# Fitting a minibinder to a strand and helix on a GNAT family protein

An exposed β-strand beside a helix poses a double chemical problem. The strand offers backbone groups that need well-aligned hydrogen bonds, while the helix mixes greasy patches with polar side chains that are costly to pull out of water. Our target, a GNAT family protein from Actinomycetes, presents such a site to an 84-residue minibinder.

Target sequence: MRREDDQVVGSLWTRRTDWGARLTEISYAMAASARGFGFAAEAVDAVAIALILEHGFQRVELRVAPGNLASRRVAEKAGFSYEGLLRNAGFVSGGRVDLELWSFVAADLR

Starting binder: HNLVGVEVASSDELKVFAYEYEISDGSLLVFYMVLFPDGRPVVFLYHPPDGRRLTREELAEVARRKLEAIIRAARRFHDYLRRQ

Here is the predicted structure of the unmutated complex.
Amino acid sequence: MRREDDQVVGSLWTRRTDWGARLTEISYAMAASARGFGFAAEAVDAVAIALILEHGFQRVELRVAPGNLASRRVAEKAGFSYEGLLRNAGFVSGGRVDLELWSFVAADLR
Amino acid sequence: HNLVGVEVASSDELKVFAYEYEISDGSLLVFYMVLFPDGRPVVFLYHPPDGRRLTREELAEVARRKLEAIIRAARRFHDYLRRQ
Repeated sequence: MRREDDQVVGSLWTRRTDWGARLTEISYAMAASARGFGFAAEAVDAVAIALILEHGFQRVELRVAPGNLASRRVAEKAGFSYEGLLRNAGFVSGGRVDLELWSFVAADLR
Repeated sequence: HNLVGVEVASSDELKVFAYEYEISDGSLLVFYMVLFPDGRPVVFLYHPPDGRRLTREELAEVARRKLEAIIRAARRFHDYLRRQ
């Protein structure tokens, strides 16, 4: 009865952290059973807030590959701000790509 | 926003915090943040059944039951990320 209800429905992790700048870039993945429920955006928002308020970070970043509309919408709904396109910043199976930079900063909690 | 973490495990290699977050539809999202010495967090998300709030005792019980598996998974993932 409770196995599906108790399952971990997703994870988030840092891709890089700069302790001097109190900055971290995160990525995330949702279990298939949890997709379409809005959990990703709620989770990304909550985790960014916790990193800032309780763990001393000042800036949390997301990088979104072009064409990944789902990830872009998560960034938007989680309250991240688009800062621009990082030219030639990523690599996918087809070669190098640009990445969209999105951020959530301490001032956004106001 | 009253997002407050509870430390549920600590060692010289890592700390684990549990967070309870009410999402926009009124239901509850719980996440476990595993912090490694290099400052890299790994987070696992738990959605309670039927959107019911967990009591503090229930939250601690979930953490206790799943903690070993969460830490093991987080360590493997952290090791993978360090090699990238």

Every structure and binding outcome here is a computational prediction, and none has been measured.

In the starting model, the binder's fourth strand pairs with the target strand spanning V9 to T14. The rest of its sheet covers the target helix from F39 to H55, and its own helix reaches target W13. Each variant is compared with the parent sequence, the best design up to that point.

## F77M

F77, on the binder's helix, rests against target W13. Does F77M improve predicted binding, or is it a liability? Neither; it's neutral. Methionine keeps no consistent contact with the target, which suggests that this meeting of aromatic rings contributes little.

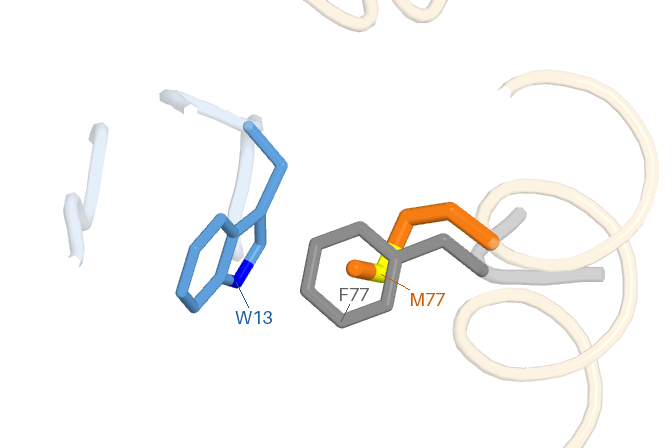
F77M beside target W13, with the old side chain in gray, the new one in orange and target residues in blue. In every panel, a dashed line is a polar contact in that particular model; the text goes by what most predictions agree on, which may be fewer bonds.

## F31Y

F31, in the binder's third strand, covers target A46, V47 and A50. Would F31Y be a step backward? Yes, predicted binding worsens, and the model cannot place the binder with confidence. Tyrosine adds only a hydroxyl, but these nonpolar side chains offer it no hydrogen-bond partner and perhaps no room. We keep phenylalanine.

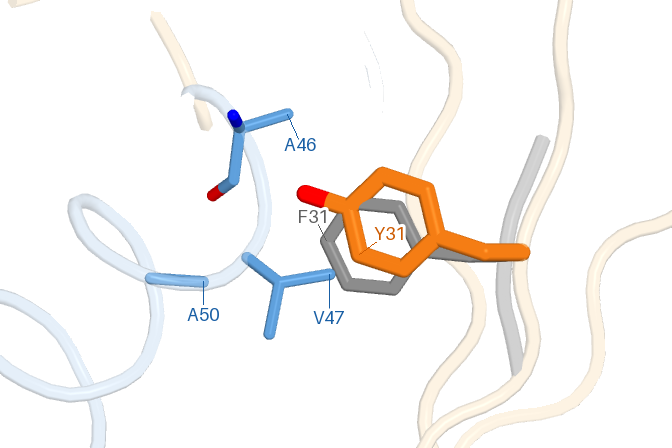
F31Y with target A46, V47 and A50.

## F44M

F44, in the binder's fourth strand, lies against target V8 and S11. Does the F44M variant lose affinity for the target? No, computed affinity is preserved. Methionine only grazes target V8, G10 and S11, while binder H1 picks up target L109. The ring seems dispensable, but the parent sequence stays as it is.

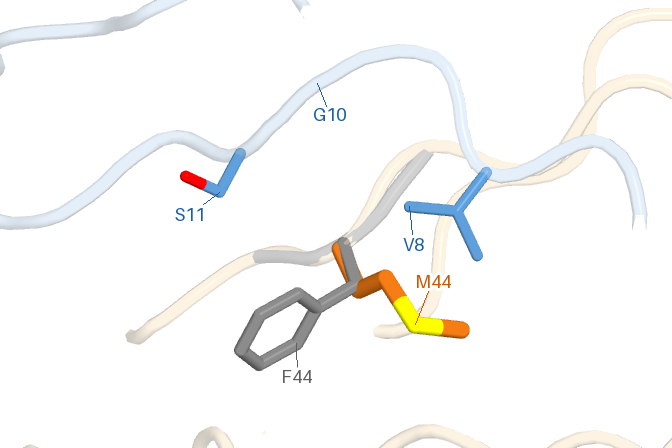
F44M with target V8, G10 and S11.

## L45N

Binder L45 makes backbone hydrogen bonds with target V9 and G10, and nestles among target G10, L12, M30 and A43. With L45N, is binding tightened or loosened? Loosened, by the look of the prediction, which yields no reliable docking. Asparagine is close to leucine in size, so the likely trouble is burying a polar amide in a greasy pocket. Leucine stays.

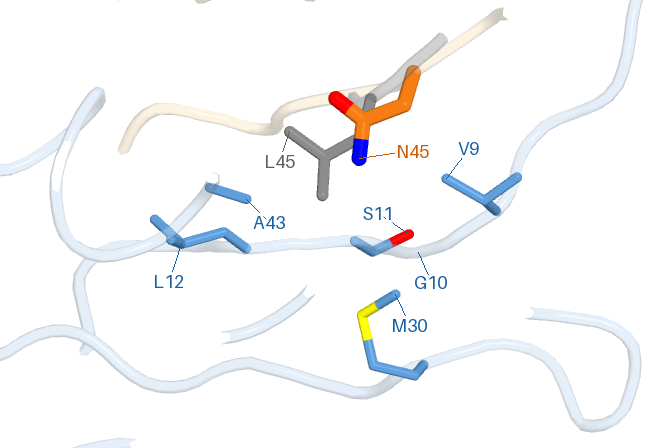
L45N with target V9, G10, S11, L12, M30 and A43.

## F77L

Back on the binder's helix, F77 leans on target W13. Is F77L a help or a liability? Neither; it's predicted to be neutral. Leucine holds the contact that methionine lets go, yet both fare like phenylalanine, so touching the tryptophan from here appears optional.

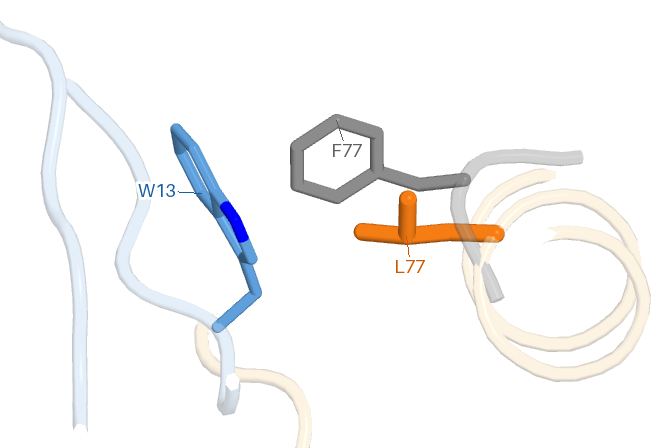
F77L beside target W13.

## R40P

R40, at the start of the binder's fourth strand, just brushes target T14. Would R40P set the binder back? No, in the model it's more like standing still. Proline settles against target T14. It removes a charge and a backbone NH, and apparently neither is needed here.

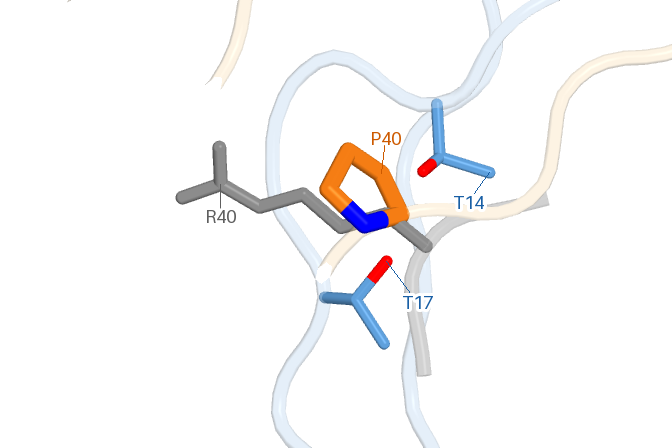
R40P with target T14 and T17.

## L3I and Y46M

L3, in the binder's first strand, touches target A46, I49 and A50, while Y46, in the fourth, touches target Q7. Does the double variant lose affinity? No, predicted affinity holds.

Isoleucine only skims leucine's partners, and methionine shifts to target V8. Binder G5 and Y19 lose their hydrogen bonds to target E54, binder F44 leaves target S11, and binder H1 reaches target L109. These contacts look negotiable, though gains could be masking losses. Neither mutation is kept.

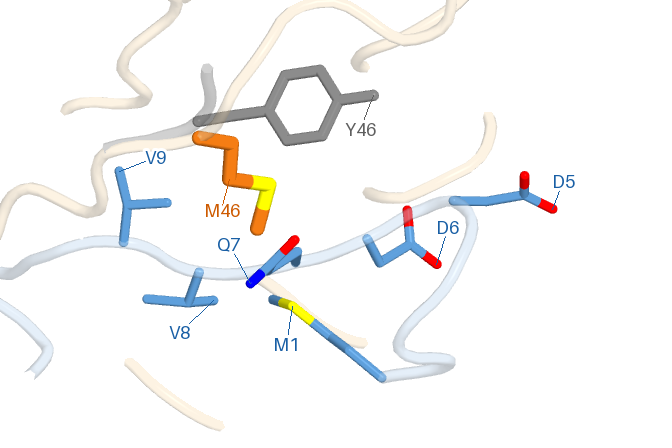
Y46M with target residues including Q7 and V8.

## V4A and V43G

V4, in the binder's first strand, makes glancing contact with target E54. V43, in the fourth, pairs its backbone with target L12 and sets its side chain against target L12 and V47. Do V4A and V43G tighten or loosen binding? They loosen it, going by the model, which no longer finds a convincing complex.

Glycine removes nonpolar bulk and favors strands far less than valine, making V43G the natural suspect. The mutations come together, however, so the blame cannot be assigned. Both are dropped.

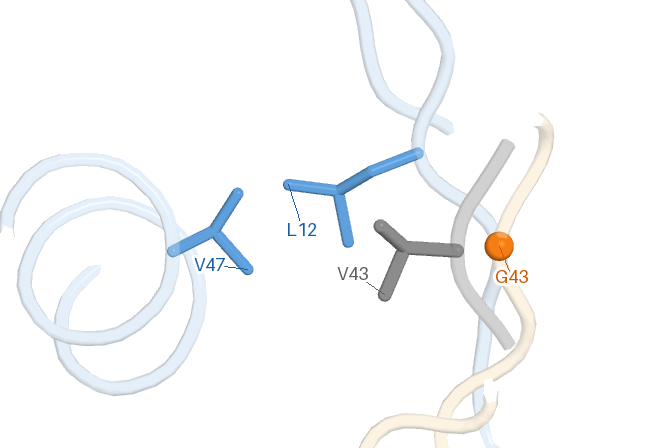
V43G with target L12 and V47.

## H47R

H47, in the binder's fourth strand, sits against target V9 and F39. Does H47R improve binding, or is it a liability? Neither, according to the prediction. Arginine loses target F39 and only lightly touches target Q7 and V9, suggesting that histidine's fit is not essential.

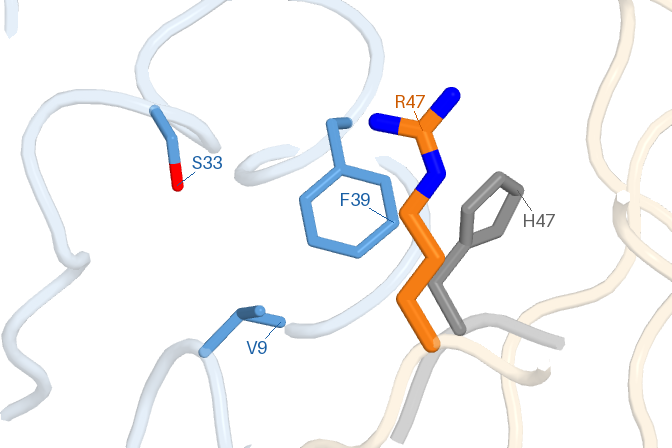
H47R with target V9, S33 and F39.

## L81W

L81, near the end of the binder's helix, contacts target W13. Would L81W be a step backward? No, computed binding stands still. Tryptophan spans target W13 and R15, and binder V42 also meets target W13. The extra contact brings no evident benefit, so the parent sequence is unchanged.

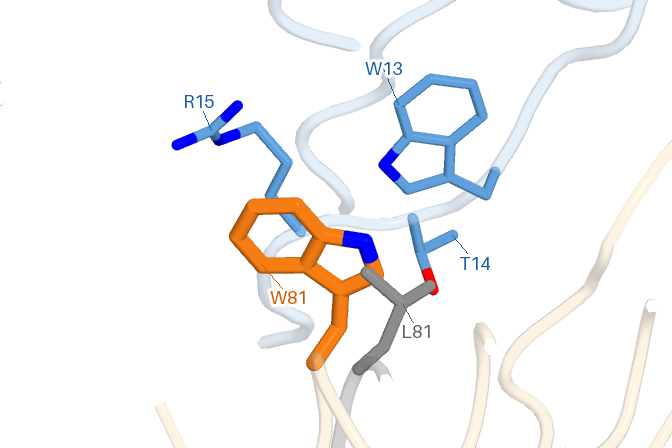
L81W with target W13, T14 and R15.

## V30R and P48F

Neither V30, in the binder's third strand, nor P48, at the end of its fourth, has a lasting contact with the target. Does the variant with V30R and P48F lose affinity? No, it gains predicted affinity, and by a large margin. This becomes the parent sequence.

Neither new side chain holds on to the target either. Binder Y46 gains target V8, binder L3 leaves target A46, and the hydrogen bonds from binder G5 and Y19 to target E54 disappear. These contacts don't explain the gain. Replacing proline restores a backbone NH and might steady the sheet, while arginine could alter the binder's own surface interactions, but neither mutation is tested alone.

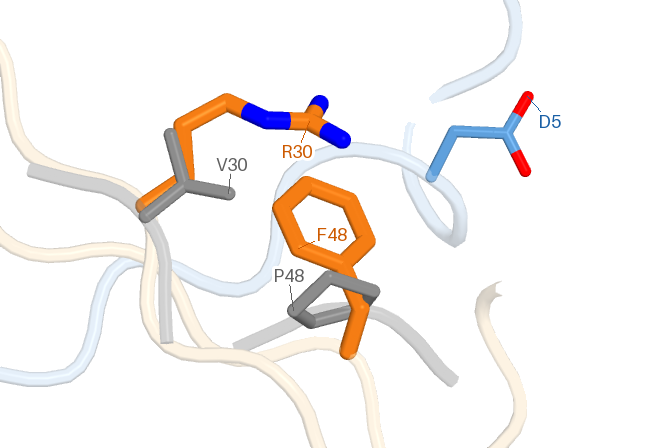
P48F and V30R with target D5.

## I23L

I23, in the binder's second strand, lies against target F39 and E42. With I23L, is binding tightened or loosened? Tightened, by the look of the model, and the mutation joins the parent sequence.

Leucine keeps the same partners, while binder L3 loses target I49 and binder L45 loses target L12 and A43. Moving the side chain's branch away from the backbone may suit the target's phenylalanine better, though the contacts alone show no reason for the improvement.

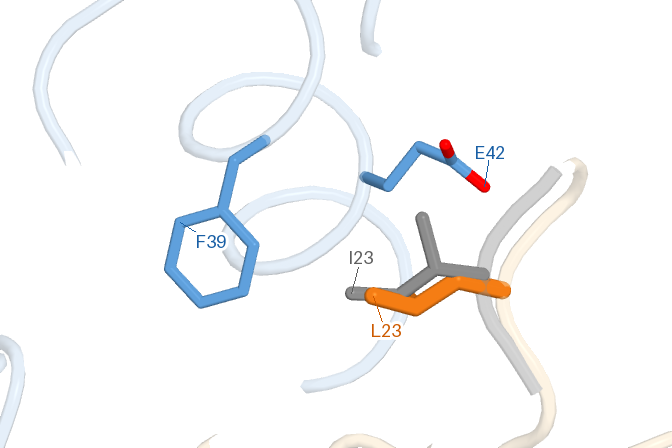
I23L with target F39 and E42.

## P41Y

P41, in the binder's fourth strand, touches target T14 and hydrogen-bonds with it, backbone to backbone. Does P41Y improve binding, or is it a liability? It improves predicted binding and is carried into the parent sequence.

Tyrosine keeps the pairing, adds a backbone hydrogen bond to target T14 and reaches target W19, L51, H55 and F57, also hydrogen-bonding to that histidine. Binder R40 now bonds to the backbone of target T14, while binder G39 loses its bond to target T17 and binder V43 leaves target V47. The ring probably fills a largely hydrophobic pocket beyond proline's reach, and its backbone supplies the NH that proline lacks.

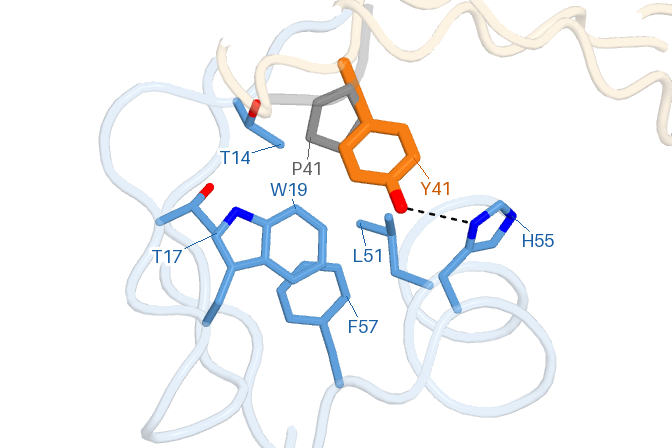
P41Y with target T14, T17, W19, L51, H55 and F57.

## Y41F

Binder Y41 now sits among target T14, W19, L51, H55 and F57, with its hydroxyl bonded to the histidine. Would Y41F be a step backward? No, the prediction is more like standing still.

Phenylalanine keeps the packing and backbone bonds but loses the bond to target H55, while binder G39 gains one to target W19. The advantage over proline therefore seems to lie in the ring and backbone, with little owed to the hydroxyl. The parent sequence retains tyrosine.

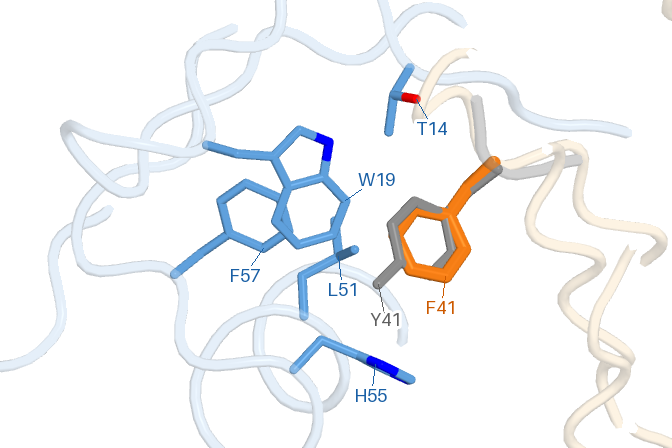
Y41F with target T14, W19, L51, H55 and F57.

## L81F

L81 still lies against target W13 from the binder's helix. Does the L81F variant lose affinity? No, modelled affinity is preserved. Phenylalanine keeps that contact, and binder R40 loses its hydrogen bond to target T14. As with tryptophan, an aromatic ring seems to offer nothing over leucine.

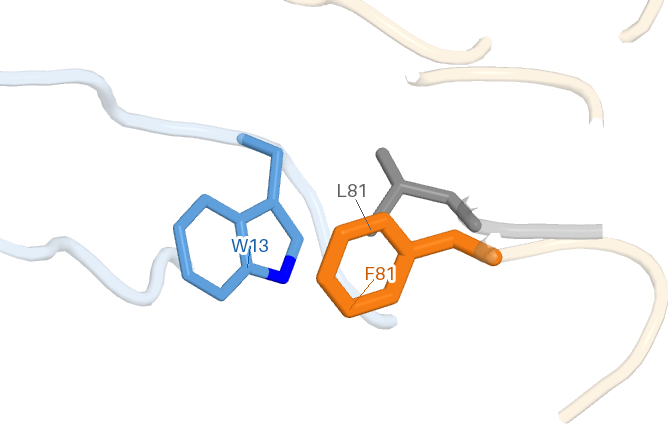
L81F beside target W13.

## R72V

R72, on the binder's helix, has no persistent target contact. With R72V, is predicted binding tightened or loosened? Seemingly neither. Valine also stays clear of the target, and trading a charge for a branched hydrophobic group makes no apparent difference.

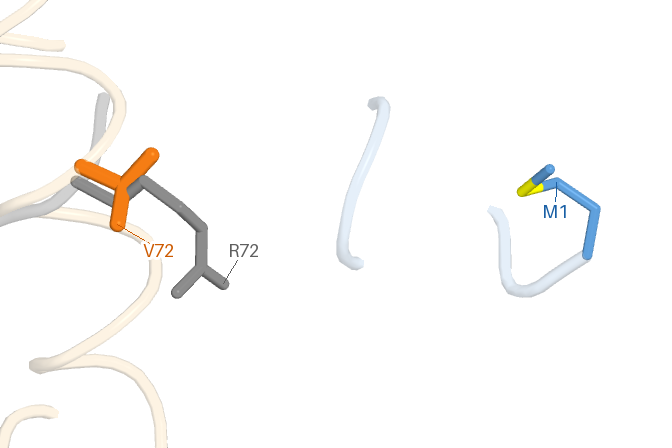
R72V with target M1.

## R72A

R72A trims the same unengaged binder arginine to a helix-friendly methyl group. Is that a help or a liability? Neither; the computed effect is neutral. Alanine finds no regular partner on the target, consistent with a position outside the working interface.

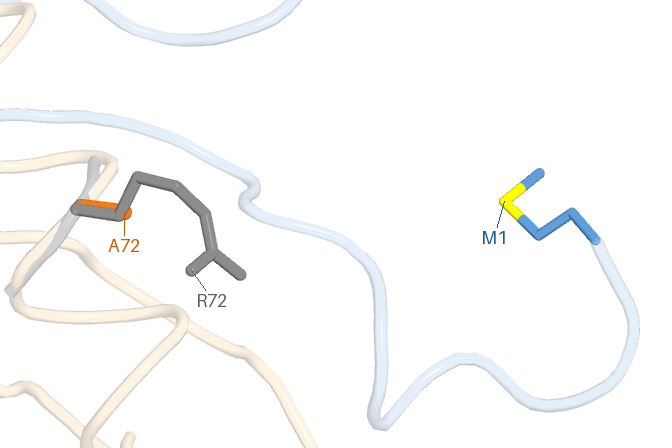
R72A with target M1.

## R40S and L81N

Binder R40 hydrogen-bonds to the backbone of target T14, and binder L81 touches target W13. Would R40S with L81N be a step backward? No, predicted binding stays about level.

Serine and asparagine only brush their respective partners, while binder G39 gains a backbone hydrogen bond to target W19 and binder Y46 reaches target D6. Together with the earlier variants, this suggests that both positions are forgiving. Neither mutation is kept.

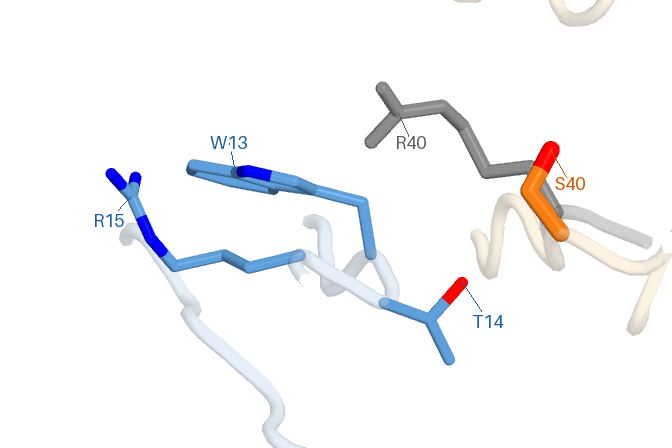
R40S with target W13, T14 and R15.

## Y19K

Y19, in the binder's second strand, covers target A50 and E54 and hydrogen-bonds to target H55. Does the Y19K variant lose affinity? No, its expected affinity is preserved.

Lysine forms a salt bridge with target E54 and both touches and hydrogen-bonds to target H55. Binder L3 gains target E54, and binder Y46 gains target D6. The charge pair may only offset the lost ring packing and the cost of shedding water. Tyrosine stays.

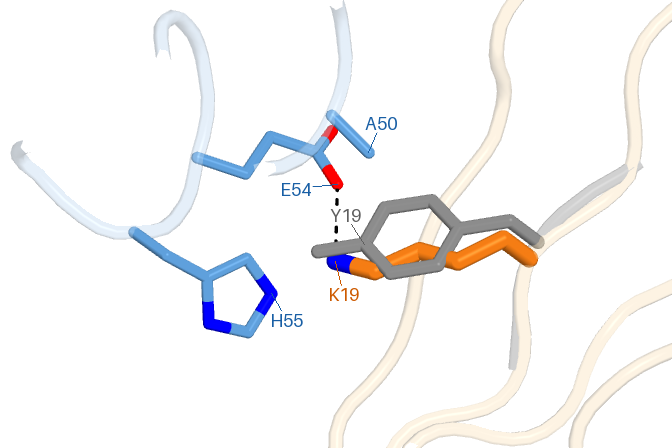
Y19K with target A50, E54 and H55.

## What this target wants from a binder

The best design overall carries I23L, V30R, P41Y and P48F. Its modelled interface is confident, and it is predicted to bind far better than the starting binder.

Final binder: HNLVGVEVASSDELKVFAYEYELSDGSLLRFYMVLFPDGRYVVFLYHFPDGRRLTREELAEVARRKLEAIIRAARRFHDYLRRQ

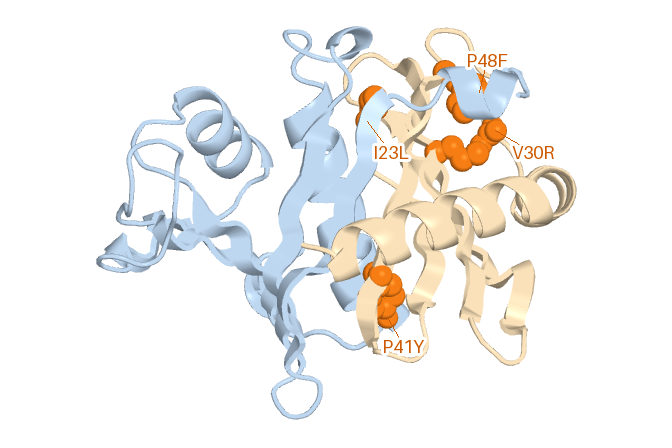
The final complex, with the target in pale blue, the binder in pale orange and side chains that differ from the start as orange spheres.

The predictions favor a paired strand supported by well-fitted hydrophobic side chains. Binder positions 41, 43 and 45 carry the backbone bonds to target T14, L12, G10 and V9. Position 41 favors an aromatic ring, tyrosine or phenylalanine, for the pocket lined by target W19, L51, H55 and F57. Leucine suits position 45, and valine is the safe choice at 43.

Over the target helix, the models favor phenylalanine at binder position 31 and leucine over isoleucine at 23. Binder R30 and F48 are best kept together, since their large predicted benefit is neither separated nor explained.

Binder positions 19, 40, 44, 47, 72, 77 and 81 tolerate the substitutions tried, and neither larger rings at target W13 nor a salt bridge to target E54 brings a predicted gain. What the predictions advise against is adding polar groups at binder positions 31 and 45, leaving proline at 41, and stripping down the valines at 4 and 43 together.